User: Which surface of the target, a bacterial phosphoribosyltransferase domain-containing protein, does this 75-residue minibinder cover?

Target: MTAYHADSSELSDKEILTWNDFAVMSRELAQEIADSGFNPEVLIGVARGGMIPAGALTYSLGVKLTDAINVEFYTDVEATLPDPVLLAPMLDIDSIRGKRVLVVDDVVDSGRTLALVLELLTKFGAEVRSAVIYEKPTTSVKPDFVWKSTSKWIVFPWSAQPPVAPDK

Starting binder: NKRKRKLRLIIVYPKGDKTYIFYAVITIDDDGDYEYDLEYFDLDGDDDEEREKLYEYAKEVVERYVRELIEEEDQ

Predicted starting complex, target first:
Amino acid sequence: MTAYHADSSELSDKEILTWNDFAVMSRELAQEIADSGFNPEVLIGVARGGMIPAGALTYSLGVKLTDAINVEFYTDVEATLPDPVLLAPMLDIDSIRGKRVLVVDDVVDSGRTLALVLELLTKFGAEVRSAVIYEKPTTSVKPDFVWKSTSKWIVFPWSAQPPVAPDK
Amino acid sequence: NKRKRKLRLIIVYPKGDKTYIFYAVITIDDDGDYEYDLEYFDLDGDDDEEREKLYEYAKEVVERYVRELIEEEDQ
Repeated sequence: MTAYHADSSELSDKEILTWNDFAVMSRELAQEIADSGFNPEVLIGVARGGMIPAGALTYSLGVKLTDAINVEFYTDVEATLPDPVLLAPMLDIDSIRGKRVLVVDDVVDSGRTLALVLELLTKFGAEVRSAVIYEKPTTSVKPDFVWKSTSKWIVFPWSAQPPVAPDK
Repeated sequence: NKRKRKLRLIIVYPKGDKTYIFYAVITIDDDGDYEYDLEYFDLDGDDDEEREKLYEYAKEVVERYVRELIEEEDQ
């Protein structure tokens, strides 16, 4: 096997995940999580892209308690303050105290969002792990469960086409 | 009887090597009237003076968030 030390981004093809690939991925990732013995009690999808794999994983892992967290980075107009980050969970955040929580996202690139979510849930008293479909090799946050590592531009099946419009 | 819904909002202000966290529980009725509790979640025992400044800004963020949410739902 030849080690690839050259920056492969100069030779990039897209990393395409089809809906059929998603079906295989979701079972393989779920098996990885199950094999770890973590046995999550709560799944939380990082909206929006994390919601879709989280939805599949909750069924594959038999976890009934699920949530989504929206993360918004404000572009602040107040010159003297840092931009706030807003997270909007649907669950009572105190209800995760002492529980095993799996945070699910579609891809981790820089890791800024995932790191923030993991930190906050840990500070609220959860035992947290993370699962993503793809990780970029240079991410500052290493997920606990990863289906595939890639440096390519990723095309997900849920965002490969434009939004629909009414046709009548 | 008015029906009420509950929303939860975590507001995070990173500043330097510190992170200030506020937790809001917002109750909205069918008429669009709302109230909220906003608490500082002190994980690091940080400077109370800076916390007080950010608390006032966090209130404004909560109120804007709710106003925008209600306006989107009316469309």

Reply: It covers an exposed strand edge, the flanking proline-containing loops and a neighboring helix. The binder's first strand pairs with that edge through backbone hydrogen bonds. All structures and outcomes here are computed, with binding judged from a model's rating of the interface rather than measured.

User: The first round makes R8L and V12W in that binder strand. R8 hydrogen-bonds to the target's M90 backbone and touches L91 and D92; V12 pairs with target V85 and touches L116 and L120. What happens?

Reply: Predicted affinity is lower, and the variant cannot be placed reliably. Tryptophan may be too bulky between the target's strand and helix, though the loss of arginine could also contribute.

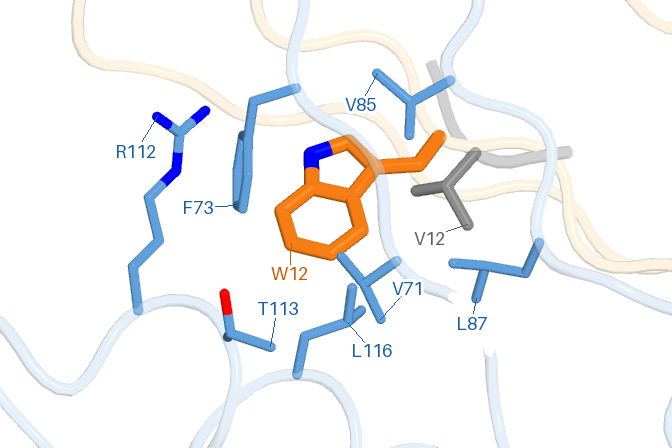
V12W near target V85, L87 and L116, with the old side chain gray, the new one orange and target residues blue. The close-ups each come from a single predicted structure, whose polar contacts are dashed; the text counts only contacts that most of the models share.

User: What about I10K with V12S? Binder I10 pairs with target L87 and rests against P89, L120 and F124, next to V12's patch.

Reply: The predicted effect is negative. No dependable pose emerges, but a charge and a small hydroxyl group are plausibly poor partners for this nonpolar surface.

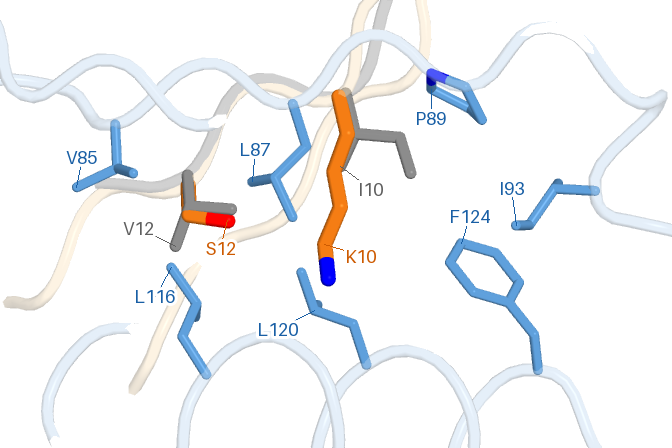
I10K and V12S laid onto the earlier pose, near target L87, L116, L120 and F124.

User: Next are I11M, V12R and R64N. Binder I11 touches target L86, V12 meets L116 and L120, and R64, on the binder's helix, grazes target Y74.

Reply: This variant is inferior by the score, and its placement is uncertain. Burying arginine among leucines would be costly, although the three substitutions cannot be separated.

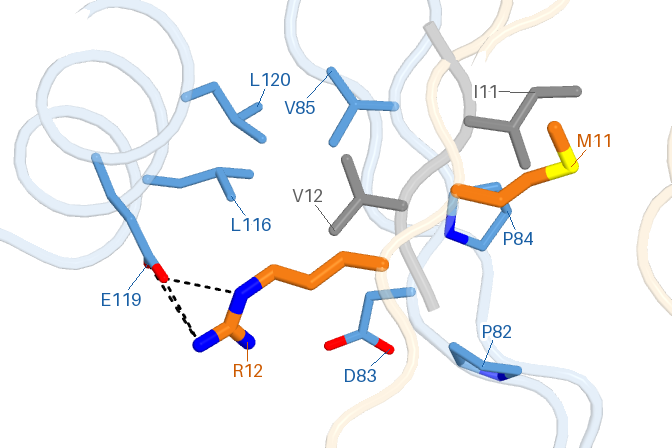
V12R and I11M near target P84, V85, L116 and L120.

User: And R8V, Y57R and E68I? R8 holds the target's M90 backbone, while on the binder's helix Y57 touches target L81 and E68 just reaches Y74.

Reply: Predicted binding is reduced, so the starting sequence remains the working design. Without a trustworthy pose, losing arginine's hydrogen bond or tyrosine's ring is only a possible explanation.

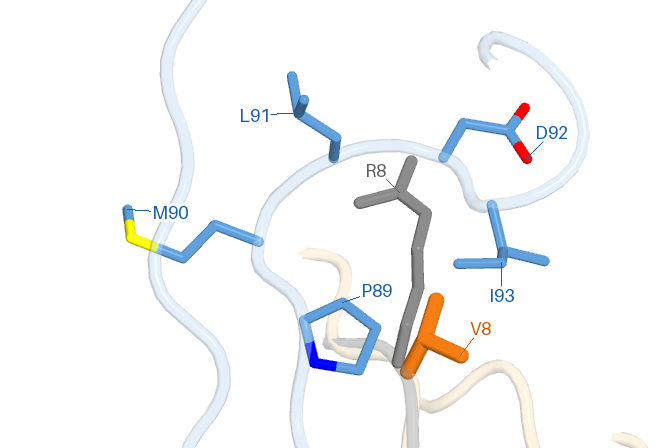
R8V laid onto the earlier pose, beside target M90, L91 and D92.

User: How about R8Y, K15Y and R64E? R8 lies along the target's M90 loop; K15, on the first strand, and R64 only skim target P82 and Y74, respectively.

Reply: Predicted affinity is higher, and this becomes the working design. Y8 lies across target P89 through D92, Y15 rests on P82, and E64 hydrogen-bonds to Y74. Binder Y23 also gains hydrogen bonds to target D92 and the I93 backbone. Aromatic rings often pair well with prolines, which may account for part of the gain.

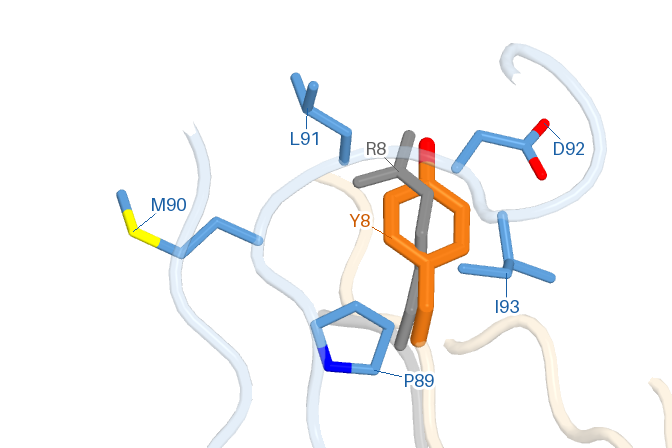
R8Y beside target P89, M90, L91 and D92.

User: Then come Y8R and F41I. Y8 spans that target loop, and F41, in a binder loop, touches target K123 and F124.

Reply: The pair is predicted to diminish binding. R8 regains the bond to target M90 but packs only against D92, I41 keeps only F124, and binder Y23 loses both hydrogen bonds. A few new contacts elsewhere apparently do not compensate.

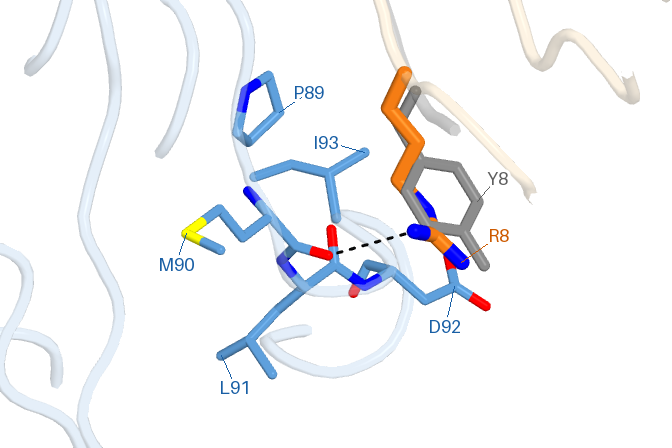
Y8R beside target P89 through I93.

User: What do Y13S and Y15G do? Both first-strand tyrosines touch target P82, and Y13 also meets P84.

Reply: Predicted affinity is much lower, with no reliable pose. Removing both rings probably uncovers the prolines, and glycine may also loosen the binder's strand.

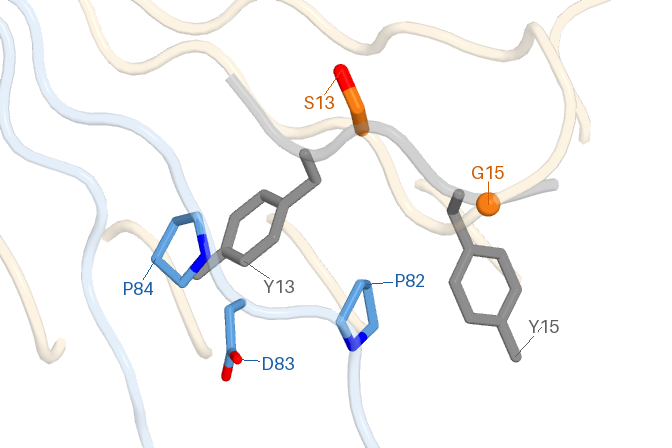
Y13S and Y15G laid onto the earlier pose, near target P82, D83 and P84.

User: And I11V with Y57I? Binder I11 contacts target L86, and Y57 contacts L81.

Reply: The predicted effect is strongly negative, and the binder's position is unresolved. Both replacements are hydrophobic but shorter, suggesting that reach and shape matter. Isoleucine's branching near the backbone may also suit the helix poorly.

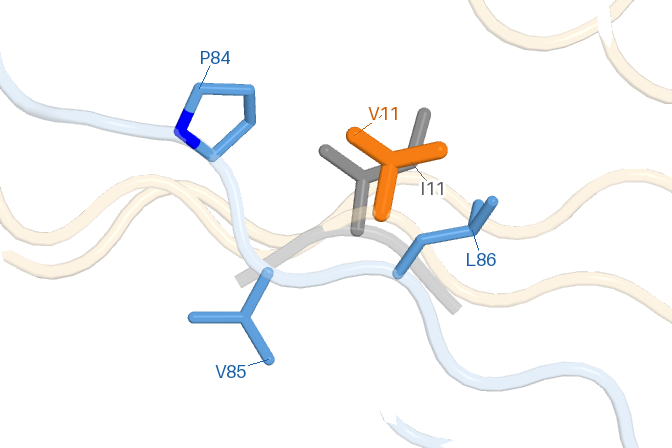
I11V near target P84, V85 and L86.

User: The next round pairs Y8H with Y13F. Y8 covers target P89 through D92, and Y13 touches P82 and P84.

Reply: Predicted binding is essentially unchanged, and the working design stays. F13 keeps both target prolines, so the hydroxyl looks dispensable. H8 touches only target D92, and binder Y23 loses its bond to that residue, with no evident net cost.

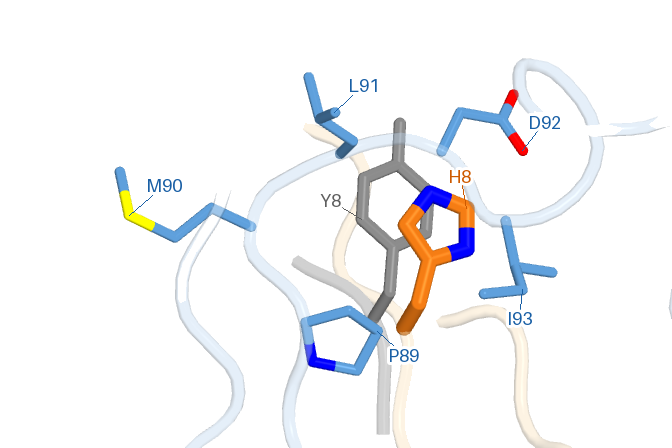
Y8H beside target P89 through I93.

User: What comes of Y15S with Y57V? Binder Y15 rests on target P82, and Y57 on L81.

Reply: They are predicted to diminish binding greatly, and the variant has no clear placement. Serine and valine are probably too short to cover this target loop as the rings do, though either substitution could account for most of the loss.

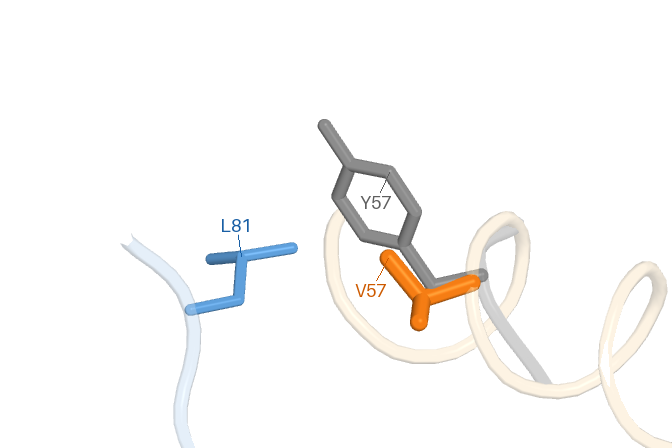
Y57V laid onto the earlier pose, near target L81.

User: What about F41H and L69K? F41 sits against target K123 and F124, while L69, on the binder's helix, has no consistent target partner.

Reply: This variant is superior by the score, and both substitutions carry forward. H41 touches target F124, K69 makes no stable contact, and binder E64 now leans on target Y74. These contacts do not clearly explain the gain.

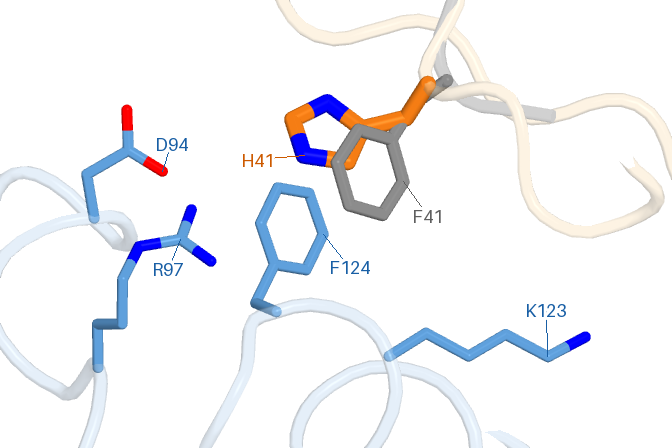
F41H near target D94, R97, K123 and F124.

User: Now Y13F comes with L43D. Y13 touches target P82 and P84, and L43, in a binder loop, touches K123.

Reply: Predicted binding is improved, so both are kept. F13 retains the prolines, D43 has no persistent contact, and binder E64 loses its hydrogen bond to target Y74. Aspartate may benefit from the positive charge of target K123, but no salt bridge appears at this stage.

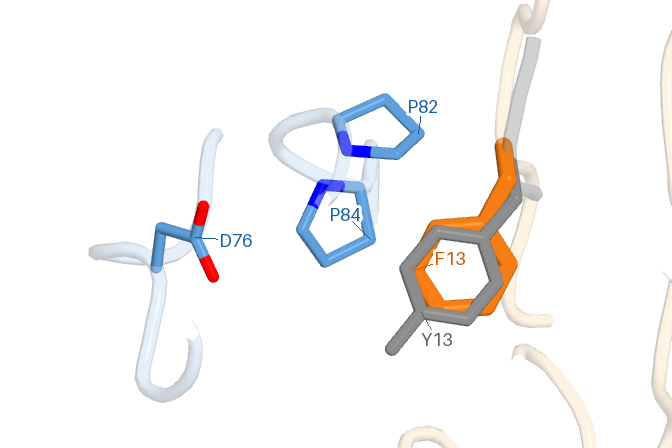
Y13F near target D76, P82 and P84.

User: How do L54F and E64L fare on the binder's helix? L54 contacts target P82, and E64 now only brushes Y74.

Reply: They are predicted to boost binding and join the working design. F54 stays on target P82, which binder F13 releases, and L64 settles against Y74. Binder L9 gains target L86, K53 gains L81, and Y57 hydrogen-bonds to the P82 backbone. A more hydrophobic helix face may seat better against this target loop.

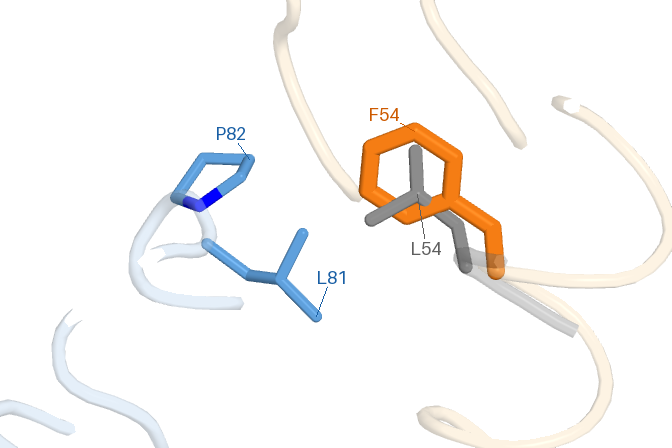
L54F beside target L81 and P82.

User: Next are Y8K and P14N, both in the first strand. Y8 covers target P89 through D92, while P14 lightly meets P82 and D83.

Reply: Predicted binding is sharply reduced. K8 keeps only target D92, N14 grazes P82, and binder Y23 loses both hydrogen bonds and its contact with target F124. Since histidine's similarly small footprint at position 8 is tolerated, the disturbed Y23 or the loss of proline's rigidity may matter more.

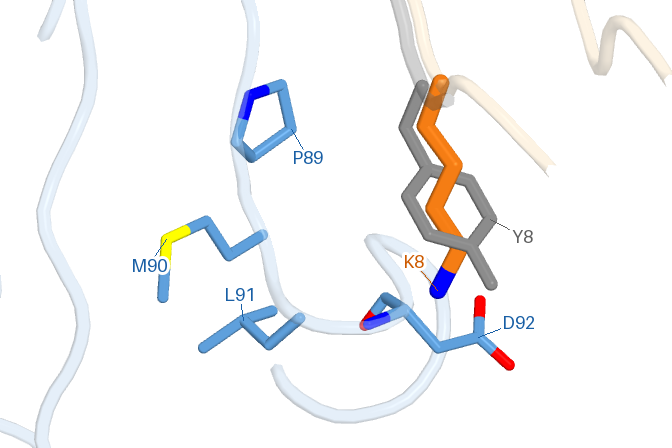
Y8K beside target P89 through D92.

User: And K53R with F54M? These binder helix residues touch target L81 and P82, respectively.

Reply: Predicted affinity is about the same, and neither is adopted. Each replacement keeps its partner, and binder Y65 gains contact with target L86. Similar chemistry seems to do the same job here.

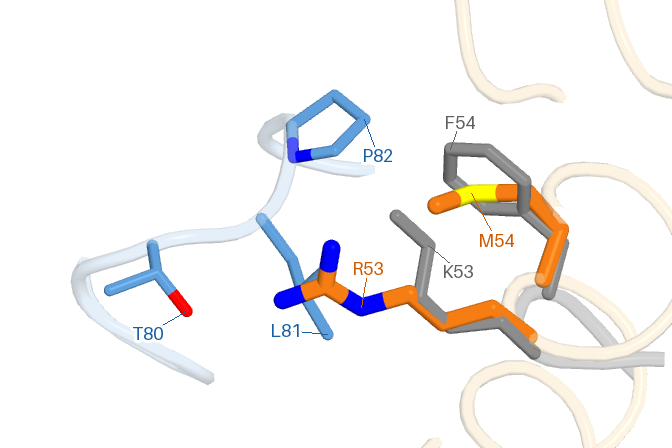
F54M and K53R near target T80, L81 and P82.

User: What about H41L and Y65V? H41 now hydrogen-bonds to the target's K123 backbone and touches F124. Y65, on the binder's helix, skims target E72, Y74, L86 and A88.

Reply: The variant is far inferior by the score. L41 keeps target F124 but cannot form the side-chain hydrogen bond, and V65 only grazes Y74 and L86. Either the missing bond or the shorter reach could be responsible.

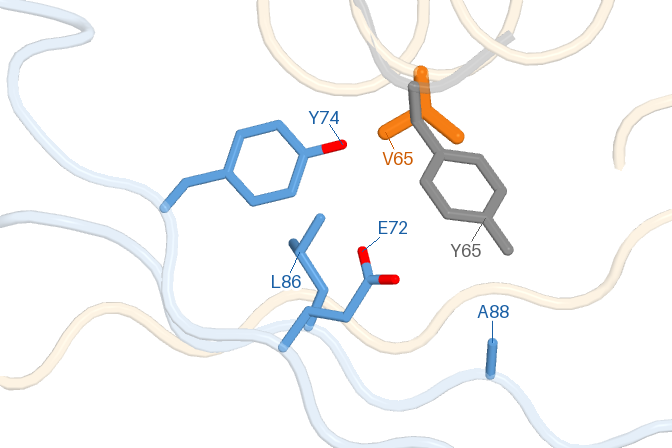
Y65V near target E72, Y74, L86 and A88.

User: Then I10A and Y65W? I10 pairs with target L87 and touches its side chain and F124; Y65 has just those glancing contacts.

Reply: The predicted effect is positive, and both enter the working design. W65 hydrogen-bonds to target E72 and lies against L86 and A88, while A10 keeps the backbone pairing and touches L120. Binder L9, I11 and V12 gain target A88, P84 and L87, respectively, though a few other contacts lapse. The larger ring probably fills space that tyrosine leaves open, and alanine may let the strand settle differently.

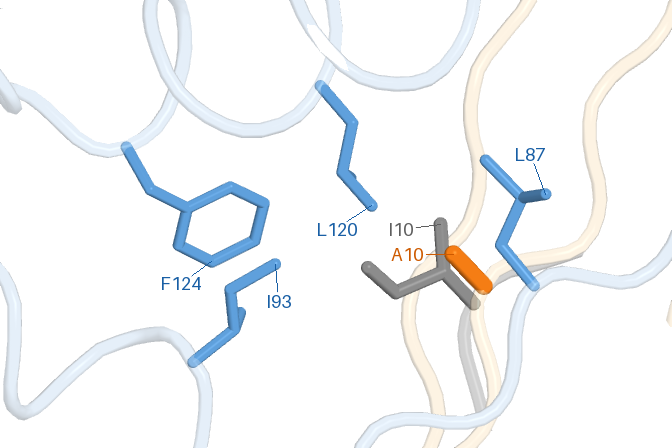
I10A near target L87, I93, L120 and F124.

User: What follows from F13A, Y57K and L64V? F13 touches target P84, and L64 now only brushes Y74. Y57 contacts target Y74, A79, L81 and P84 and hydrogen-bonds to D83.

Reply: Predicted affinity is far lower, so the working design stands. A13 and V64 make no lasting contact, and K57 turns to a salt bridge with target D76. An exposed charge pair probably cannot replace so much ring packing.

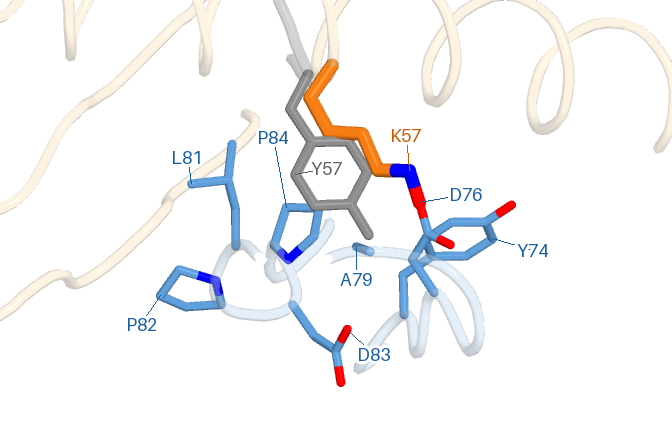
Y57K near target Y74, D76, L81, D83 and P84.

User: Which design comes out best overall?

Reply: The working design formed by adding I10A and Y65W does, with a confidently modelled interface and predicted binding far better than at the start. Relative to the starting binder, it carries R8Y, I10A, Y13F, K15Y, F41H, L43D, L54F, R64L, Y65W and L69K.

Final binder: NKRKRKLYLAIVFPYGDKTYIFYAVITIDDDGDYEYDLEYHDDDGDDDEEREKFYEYAKEVVELWVREKIEEEDQ

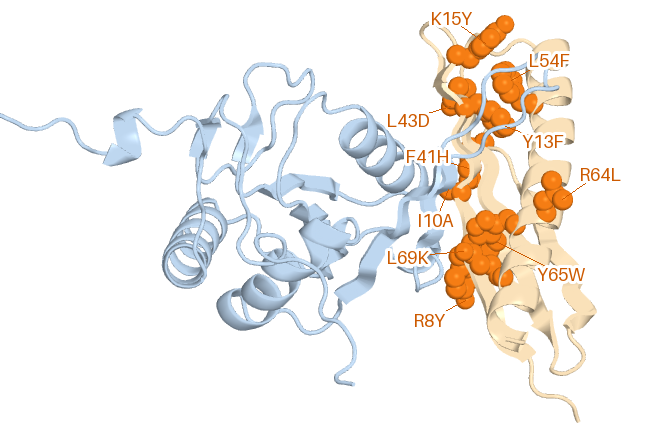
The whole final complex, with the target pale blue, the binder pale orange and the side chains that differ from the start as orange spheres.

User: What does this target want from a binder?

Reply: The predictions favor a strand whose positions 10 and 12 pair with the backbones of target L87 and V85 and carry compact nonpolar side chains, with L9 and I11 against target L86. They favor aromatic rings at binder positions 8, 13 and 15, over target P89, P84 and P82, and a tyrosine at 23 that hydrogen-bonds to target D92 and the I93 backbone.

On the binder's helix, they favor a sizable hydrophobe at 54, tyrosine at 57 against the target's L81 loop, and tryptophan at 65 reaching target E72, L86 and A88. Polar residues suit the rim: binder H41 meets target F124, and in the final model binder D43 and K69 form salt bridges with target K123 and E72.

The predictions disfavor positive charge at binder positions 8, 10, 12 and 57, a bulky or polar residue at 12, and small replacements for the rings at 13, 15, 57 and 65. Because every round combines substitutions, these preferences for single positions remain inferences.